Nanobody substitutions against a Lupinus luteus FAS1 domain-containing protein

The surface that this nanobody covers on the FAS1 domain-containing protein of Lupinus luteus is a patch of largely hydrophobic strands, bordered by loops and by helices that carry several acidic side chains. All structures here are computed, and every statement about binding is a prediction from a modeled interface, not a measurement.

Target sequence: MKNQASGVIGDFNKAQQDAGITIFVPRDAAFARLPQSLKIQSLPADKKALVIEYHAIHSYYGADILKILVNPFEPTLATEVTNATSFRFSIAQFKGYVVIHTGIGKRSVVMETIYDRKPLAIYSVSDVLLPRDIFQ

Starting nanobody: EVQLQASGGGLVQAGGSLRLSCAASRSILNMILMGWYRQAPGKQRELVASILPSGRANYPDSVKGRFAISRDNAENTVYLQMNSLKPEDTAVYYCNTLTLGGQQFWGQGTQVTVSS

Predicted complex (target, then binder):
């Protein structure tokens, strides 16, 4: 086993490191509402990958933890591949819902649990998470 | 509308190895997550391995250190290398993709049977 170099595909020798992952996926309707200037599929490949990784947190947050989580500067997987201060978002609660705010657009509401079994959690969200690091 | 073709299952003795392949009908470069799940009779489908576009992989404790997921973006294929197989790994294995828009696409399962 040996892959030391590429950013193109996963590094095979890292298979053992794992803090878990939490992923937020917007509903299809959220994508349909995006203005043309904010369409993610038209971004250069490196920026598209950062937006995709902005929807994931390198920690497993099951529903019990997520519903009490408050962090105005939650790091994402995009934070890990850039620097410690960028590509963060706010997680908090509002009227009994978990909400995410990126600084751009409406707050995104965590809606349904798609999968929740350690080490992976996946939730749907009401709006696309747009990093102001790319779109501001 | 993404079609996934899983292959590589079979019968193997405990301690043996298998490599599963999942070929996608479209580019896998923009999927937020690709992975393998398994389902044994009477149990819920559970994650076995997942991989992000960056190549970061994630595994439950039950397979960590024995299974390795990898992706080949040029061939639109994801692999699961399964080593040190145990009878409890016996299941139907499904590959899965998750788009950023929340759509999931599932392959047809491939049976893995590990005899003692």
């Amino acid at each position: 086993m040996k892959n030391q170099a590429s950013g193109v595909i996963g590094d095979f020798n890292k298979a053992q490191q794992d803090a878990g992952i939490t992923i937020f996926v917007p509903r299809d309707a959220a994508f349909a509402r995006l203005p043309q200037s904010l369409k993610i599929q038209s971004l250069p490949a490196d920026k598209k990958a950062l937006v995709i990784e902005y929807h994931a947190i390198h920690s497993y947050y099951g529903a019990d933890i997520l519903k009490i989580l408050v962090n105005p500067f939650e790091p994402t997987l995009a934070t890990e591949v850039t620097n410690a201060t960028s590509f963060r978002f706010s997680i908090a609660q509002f009227k009994g819902y978990v909400v995410i705010h990126t600084g751009i657009g409406k707050r995104s509401v965590v809606m349904e649990t798609i999968y929740d079994r350690k080490p992976l959690a996946i939730y749907s969200v009401s709006d696309v998470l747009l990093p102001r690091d790319i779109f501001q | 509308e993404v079609q996934l073709q899983a292959s590589g299952g079979g019968l193997v003795q405990a301690g043996g190895s298998l490599r599963l392949s999942c070929a996608a009908s479209r580019s896998i470069l923009n999927m937020i997550l690709m992975g393998w799940y398994r389902q044994a009779p009477g149990k819920q489908r559970e994650l076995v391995a997942s991989i992000l576009p960056s190549g970061r992989a994630n595994y439950p404790d039950s397979v960590k250190g024995r299974f390795a997921i990898s992706r080949d973006n040029a061939e639109n294929t994801v692999y699961l290398q399964m080593n040190s197989l145990k009878p409890e790994d016996t299941a139907v294995y499904y590959c899965n993709t998750l788009t950023l828009g929340g759509q999931q696409f599932w392959g047809q399962g491939t049976q893995v049977t590990v005899s003692s």

Numbering runs sequentially along each chain and follows no antibody scheme. At the start, the binder's CDR1 lies against target I23, I52, H55 and L120. CDR2 reaches from target I21 to E53 and E80, CDR3 covers the region around target V25, F31 and I122, and the framework meets target Y115 and P119. Each variant is made from, and compared with, the best design so far, called the incumbent.

Per the model, N30Y in CDR1 probably lowers affinity for the target. The asparagine only grazes target K48 and I52. The tyrosine variant cannot be placed reliably, so its contacts offer no explanation.

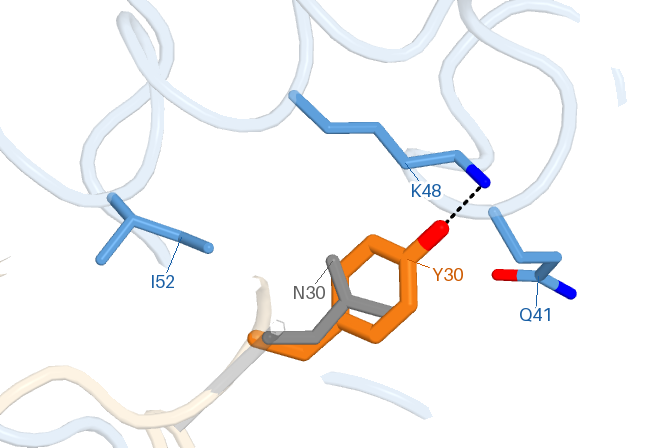
N30Y beside target Q41, K48 and I52, with the old side chain in gray, the new one in orange and target residues in blue. In every panel, a dashed line is a polar contact in that particular model; a bond that most other predictions lack is treated as absent in the text.

For N58D in CDR2, the prediction is that binding deteriorates. The asparagine rests on target I21 and hydrogen-bonds to the backbone of P119, whereas aspartate touches G20 and I21 without that bond. Binder L47 also loses its packing against target Y115, and binder K64 its salt bridge to target D18. A negative charge may be unwelcome in the neighborhood of that target aspartate.

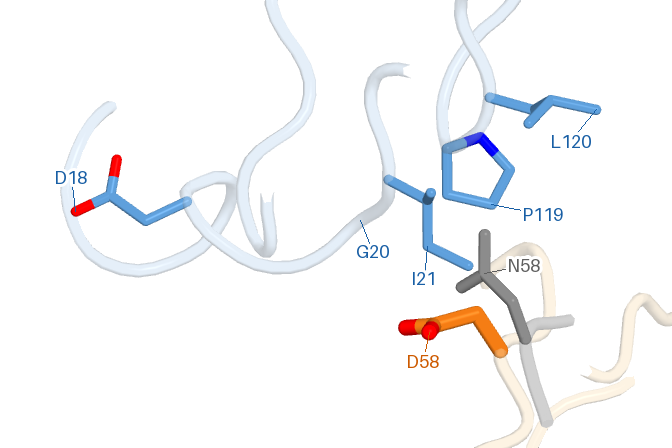
N58D with target D18, G20, I21, P119 and L120.

Carrying Y59L in CDR2, the binder is expected to bind much like the incumbent. The tyrosine brushes target D18 and P119, and leucine brushes only P119. The ring seems to contribute little at this edge of the interface, and the incumbent stays.

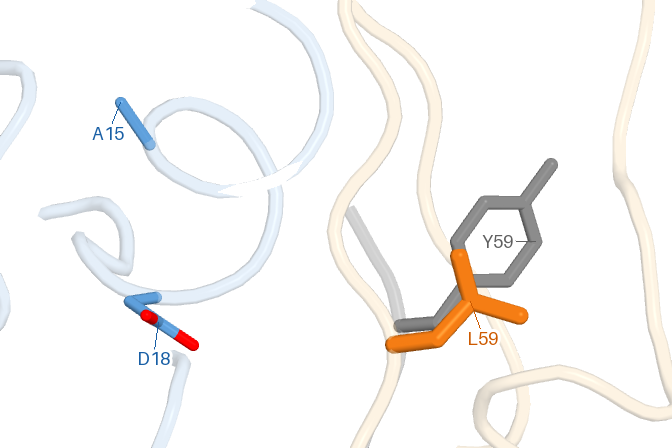
Y59L with target A15 and D18.

Against the incumbent, N58Y is predicted to leave binding about the same. Tyrosine gives up the hydrogen bond to target P119 and lies against target G20, I21 and H58. Either the wider packing compensates or the bond matters little, which fits the idea that aspartate's problem is its charge. The substitution is not kept.

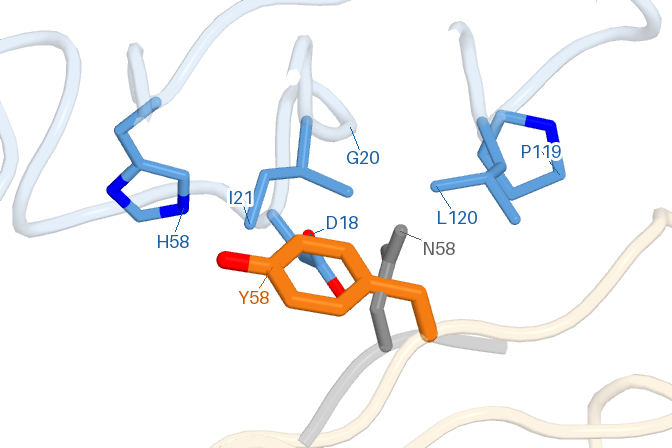
N58Y with target D18, G20, I21, H58, P119 and L120.

The variant with P53R and S54R, both in CDR2, is predicted to bind far more strongly. Binder position 53 trades the proline's contact with target I52 for one with A49. At position 54, the serine's hydrogen bond to target E53 gives way to a salt bridge, and the arginine packs against both E53 and V81. Elsewhere, binder N30 gains target I52 and binder L47 gains target P119, while binder N58 leaves target I21. Long, positive side chains plausibly suit this acidic helical border, although this variant cannot divide the credit between them. It becomes the incumbent.

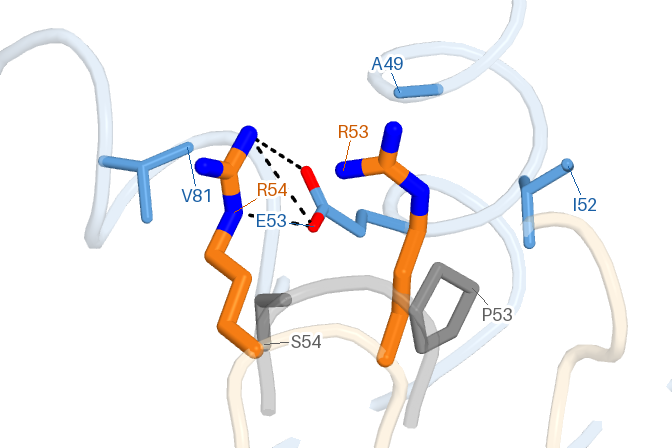
P53R and S54R with target A49, I52, E53 and V81.

L33Y in CDR1, compared with the incumbent, is predicted to reduce affinity sharply. Leucine sits on target I23 and L120, while tyrosine keeps I23 and exchanges L120 for I122. Binder N30 loses target I52, and binder L100 loses target P26. The larger, polar-tipped ring probably fits these hydrophobic strands poorly and disturbs its neighbors.

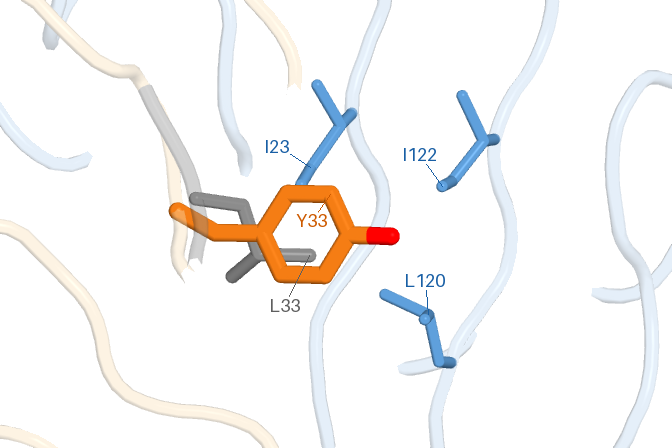
L33Y with target I23, L120 and I122.

Per the model, N58T probably does not alter affinity. In this incumbent the asparagine simply rests against target P119, and threonine does the same. The position appears to tolerate neutral side chains of quite different sizes, and asparagine stays.

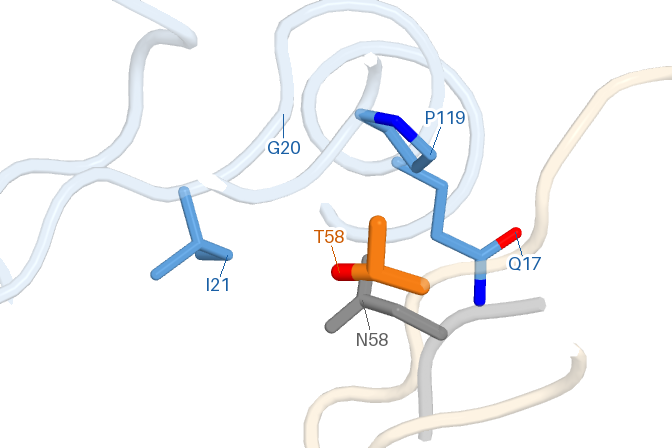
N58T with target Q17, G20, I21 and P119.

For G101S in CDR3, the computed result is that binding improves. Glycine makes only glancing contact with target P26, R27, D28 and F31. Serine hydrogen-bonds to D28 and packs against F31, so a small polar side chain seems enough to turn proximity into a definite interaction. G101S joins the two arginines in the incumbent.

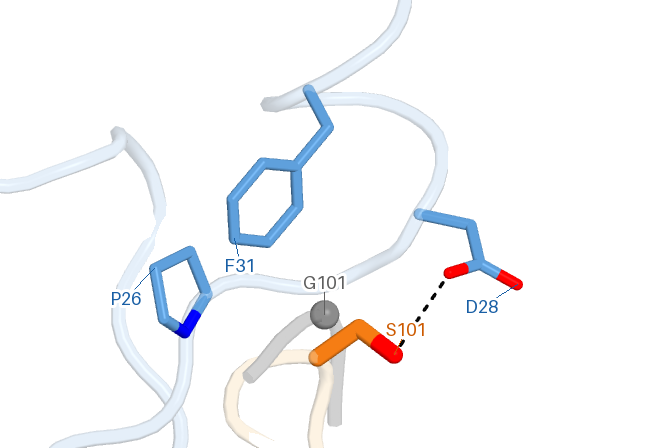
G101S with target P26, D28 and F31.

Carrying L33I, the binder is expected to bind worse than the incumbent. Isoleucine holds target I23 but loses L120, and the contacts of binder N30 with target I52 and binder N58 with target G20 also go. Both replacements for L33 lose L120, which suggests that leucine's particular shape matters as well as its hydrophobicity.

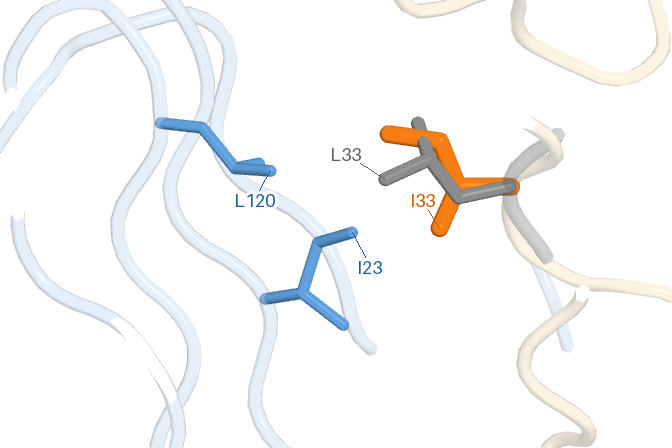
L33I with target I23 and L120.

Against the incumbent, L98F with L100Y in CDR3 is predicted to make a much poorer binder. Binder L98 touches target I23, V25 and I122, whereas phenylalanine touches I114 and I122. Binder L100 lies among target P26, F31, I52 and H55; tyrosine retains F31 and I52 and adds a hydrogen bond to Q41. The binder shifts on the target, its N30 losing target I52 and its N58 losing target P119. The two rings together may be too bulky for the space the leucines fill.

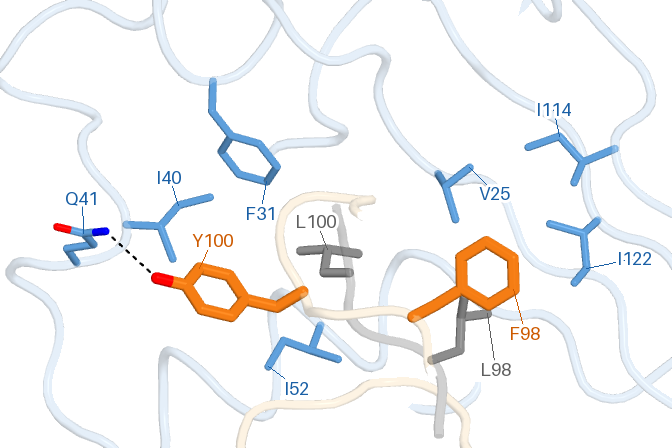
L98F and L100Y with target V25, F31, Q41, I52, I114 and I122.

The L52W variant, altered in CDR2, is expected to bind more strongly. Tryptophan keeps the leucine's contacts with target I21 and L77, extends to I23, E53 and A56, and hydrogen-bonds to E53. A broad ring with an NH donor seems well suited to a spot where hydrophobic surface meets an acid. The pose adjusts, and binder R53 gains packing against target I52 and a salt bridge to E53. In exchange, binder N30 loses target I52, and binder I32 loses target I23 and H55. L52W is carried forward.

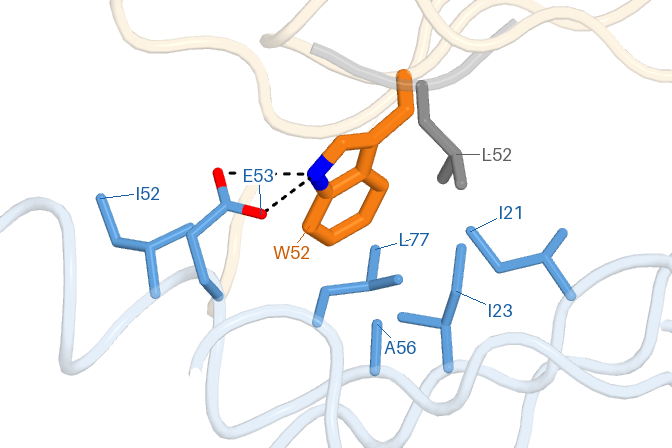
L52W with target I21, I23, I52, E53, A56 and L77.

R56H in CDR2, compared with the incumbent, is predicted to roughly preserve affinity. Arginine packs against and hydrogen-bonds to target H58 and forms a salt bridge with target E80. Histidine drops both polar interactions and rests on target H58 and L77. The new packing may offset the loss, or those bonds may be worth little. The incumbent keeps its arginine.

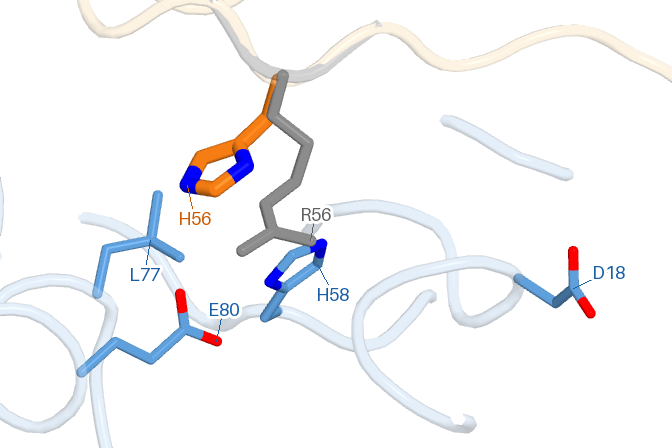
R56H with target D18, H58, L77 and E80.

Per the model, R54S, a return to the starting residue, probably lowers affinity greatly. Arginine lies along target E53 and V81, while serine hardly reaches E53. Binder R53 also loses its salt bridge to target E53, and a new contact between binder L98 and target V25 does not compensate. R54 has no salt bridge of its own in this incumbent, so its value seems to lie in packing and in supporting its neighbor.

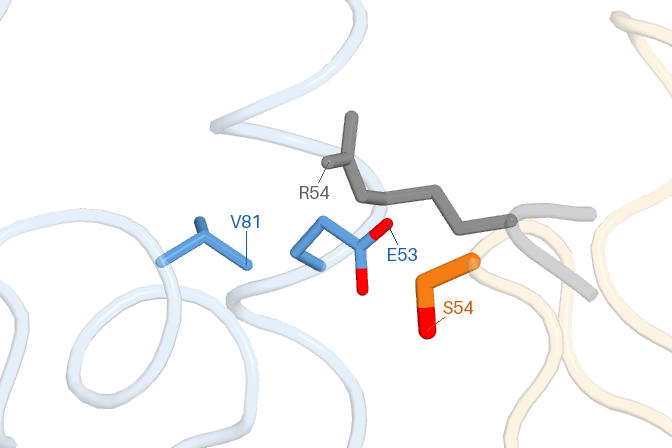
R54S with target E53 and V81.

For R53Q in CDR2 together with G102Y in CDR3, the prediction is that binding deteriorates severely. In the incumbent, R53 touches target A49 and I52 and pairs with E53, while binder G102 only skims target V25 and P26. The model finds no dependable arrangement for the variant, so the lost charge and the added bulk both remain possible causes.

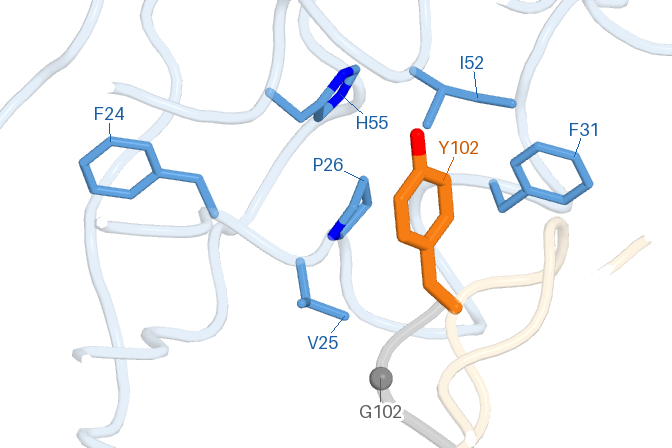
G102Y with target F24, V25, P26, F31, I52 and H55.

Carrying L98F alone, the binder is expected to bind worse than the incumbent. Phenylalanine keeps the leucine's contact with target I122 and adds I114, so the contacts do not explain the decline. Both variants containing this ring fare poorly, which suggests that leucine is the better fit.

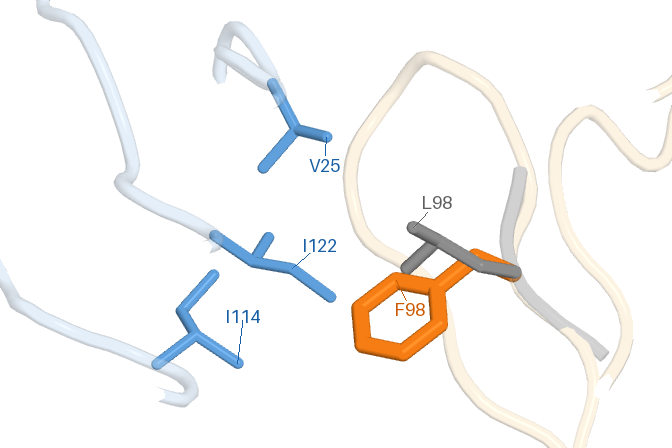
L98F with target V25, I114 and I122.

Against the incumbent, I32F in CDR1 with W52F in CDR2 is predicted to give a far poorer binder. Binder position 32 keeps target I52 and adds A56. Binder position 52 falls back to target I21 and L77, and phenylalanine has no donor for the hydrogen bond to E53. Binder L33 loses target I23, and binder R53 loses target I52 and its salt bridge. Gains elsewhere, including a bridge from binder R54 to target E53, do not make up the difference. Removing the tryptophan is a plausible cause, but neither substitution is tested alone.

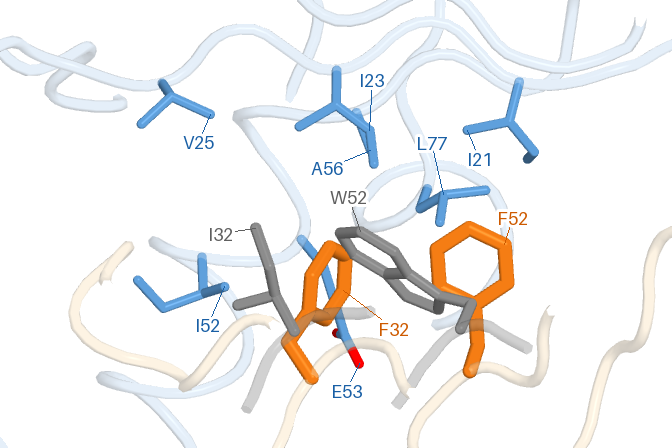
I32F and W52F with target I21, I23, V25, I52, E53, A56 and L77.

The R53L variant is predicted to bind much less strongly. Leucine retains target I52 but loses A49 and the salt bridge to E53. Binder R54 takes up a bridge to that glutamate, and binder R56 and N58 gain target L77 and I21 respectively, without rescuing the design. This single substitution points to a need for arginine's charge or reach at binder position 53 itself.

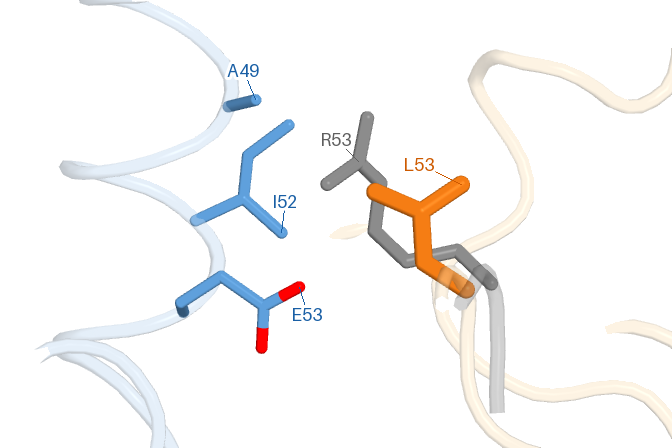
R53L with target A49, I52 and E53.

G55N in CDR2, compared with the incumbent, is predicted to reduce affinity. Neither residue keeps a consistent contact with the target. Binder R54 loses its packing against target E53, although binder R56 and S101 gain packing against target L77 and D28 respectively. The effect is probably indirect, with glycine permitting a loop shape that positions the neighboring arginine.

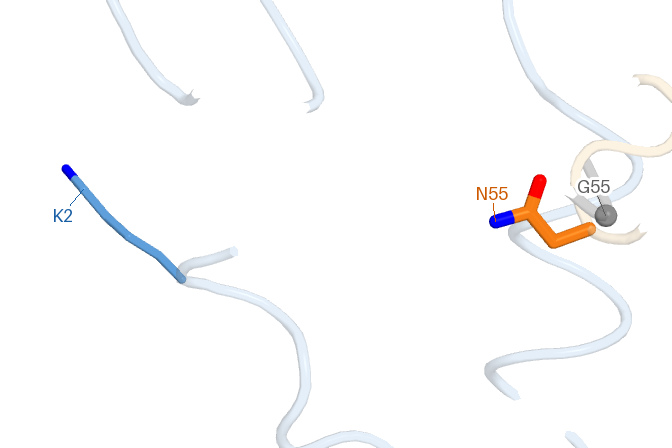
G55N with target K2.

The best design overall carries L52W, P53R, S54R and G101S. It is predicted to bind far better than the starting nanobody, and its interface is modeled with confidence.

Final nanobody: EVQLQASGGGLVQAGGSLRLSCAASRSILNMILMGWYRQAPGKQRELVASIWRRGRANYPDSVKGRFAISRDNAENTVYLQMNSLKPEDTAVYYCNTLTLSGQQFWGQGTQVTVSS

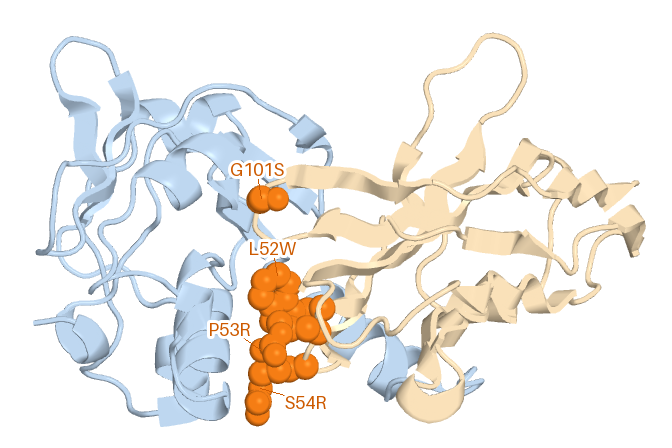
The whole final complex, with the target in pale blue, the binder in pale orange and the side chains of L52W, P53R, S54R and G101S as orange spheres.

The predictions favor a binder whose CDR2 surrounds target E53. That means a tryptophan at position 52 to cover the adjacent hydrophobic surface and donate a hydrogen bond, arginines at 53 and 54 for charge and long packing contacts, and a glycine at 55. On the hydrophobic strands they favor leucines at binder positions 33 and 98, and beside target D28 and F31 a small hydrogen-bonding serine at binder position 101. Binder L100 and the framework residues Y37, E46, L47 and P60 also contribute contacts, though none is tested alone. Binder positions 56, 58 and 59 accept some change without predicted gain.

The models disfavor shortening and neutralizing the arginine at binder position 53 or 54, placing an acid at 58, putting asparagine at 55 or isoleucine at 33, and introducing the aromatic rings tried at 30, 33 and 98. Among these variants, added aromatic bulk improves predicted binding only at binder position 52, where the tryptophan can both pack broadly and form a hydrogen bond.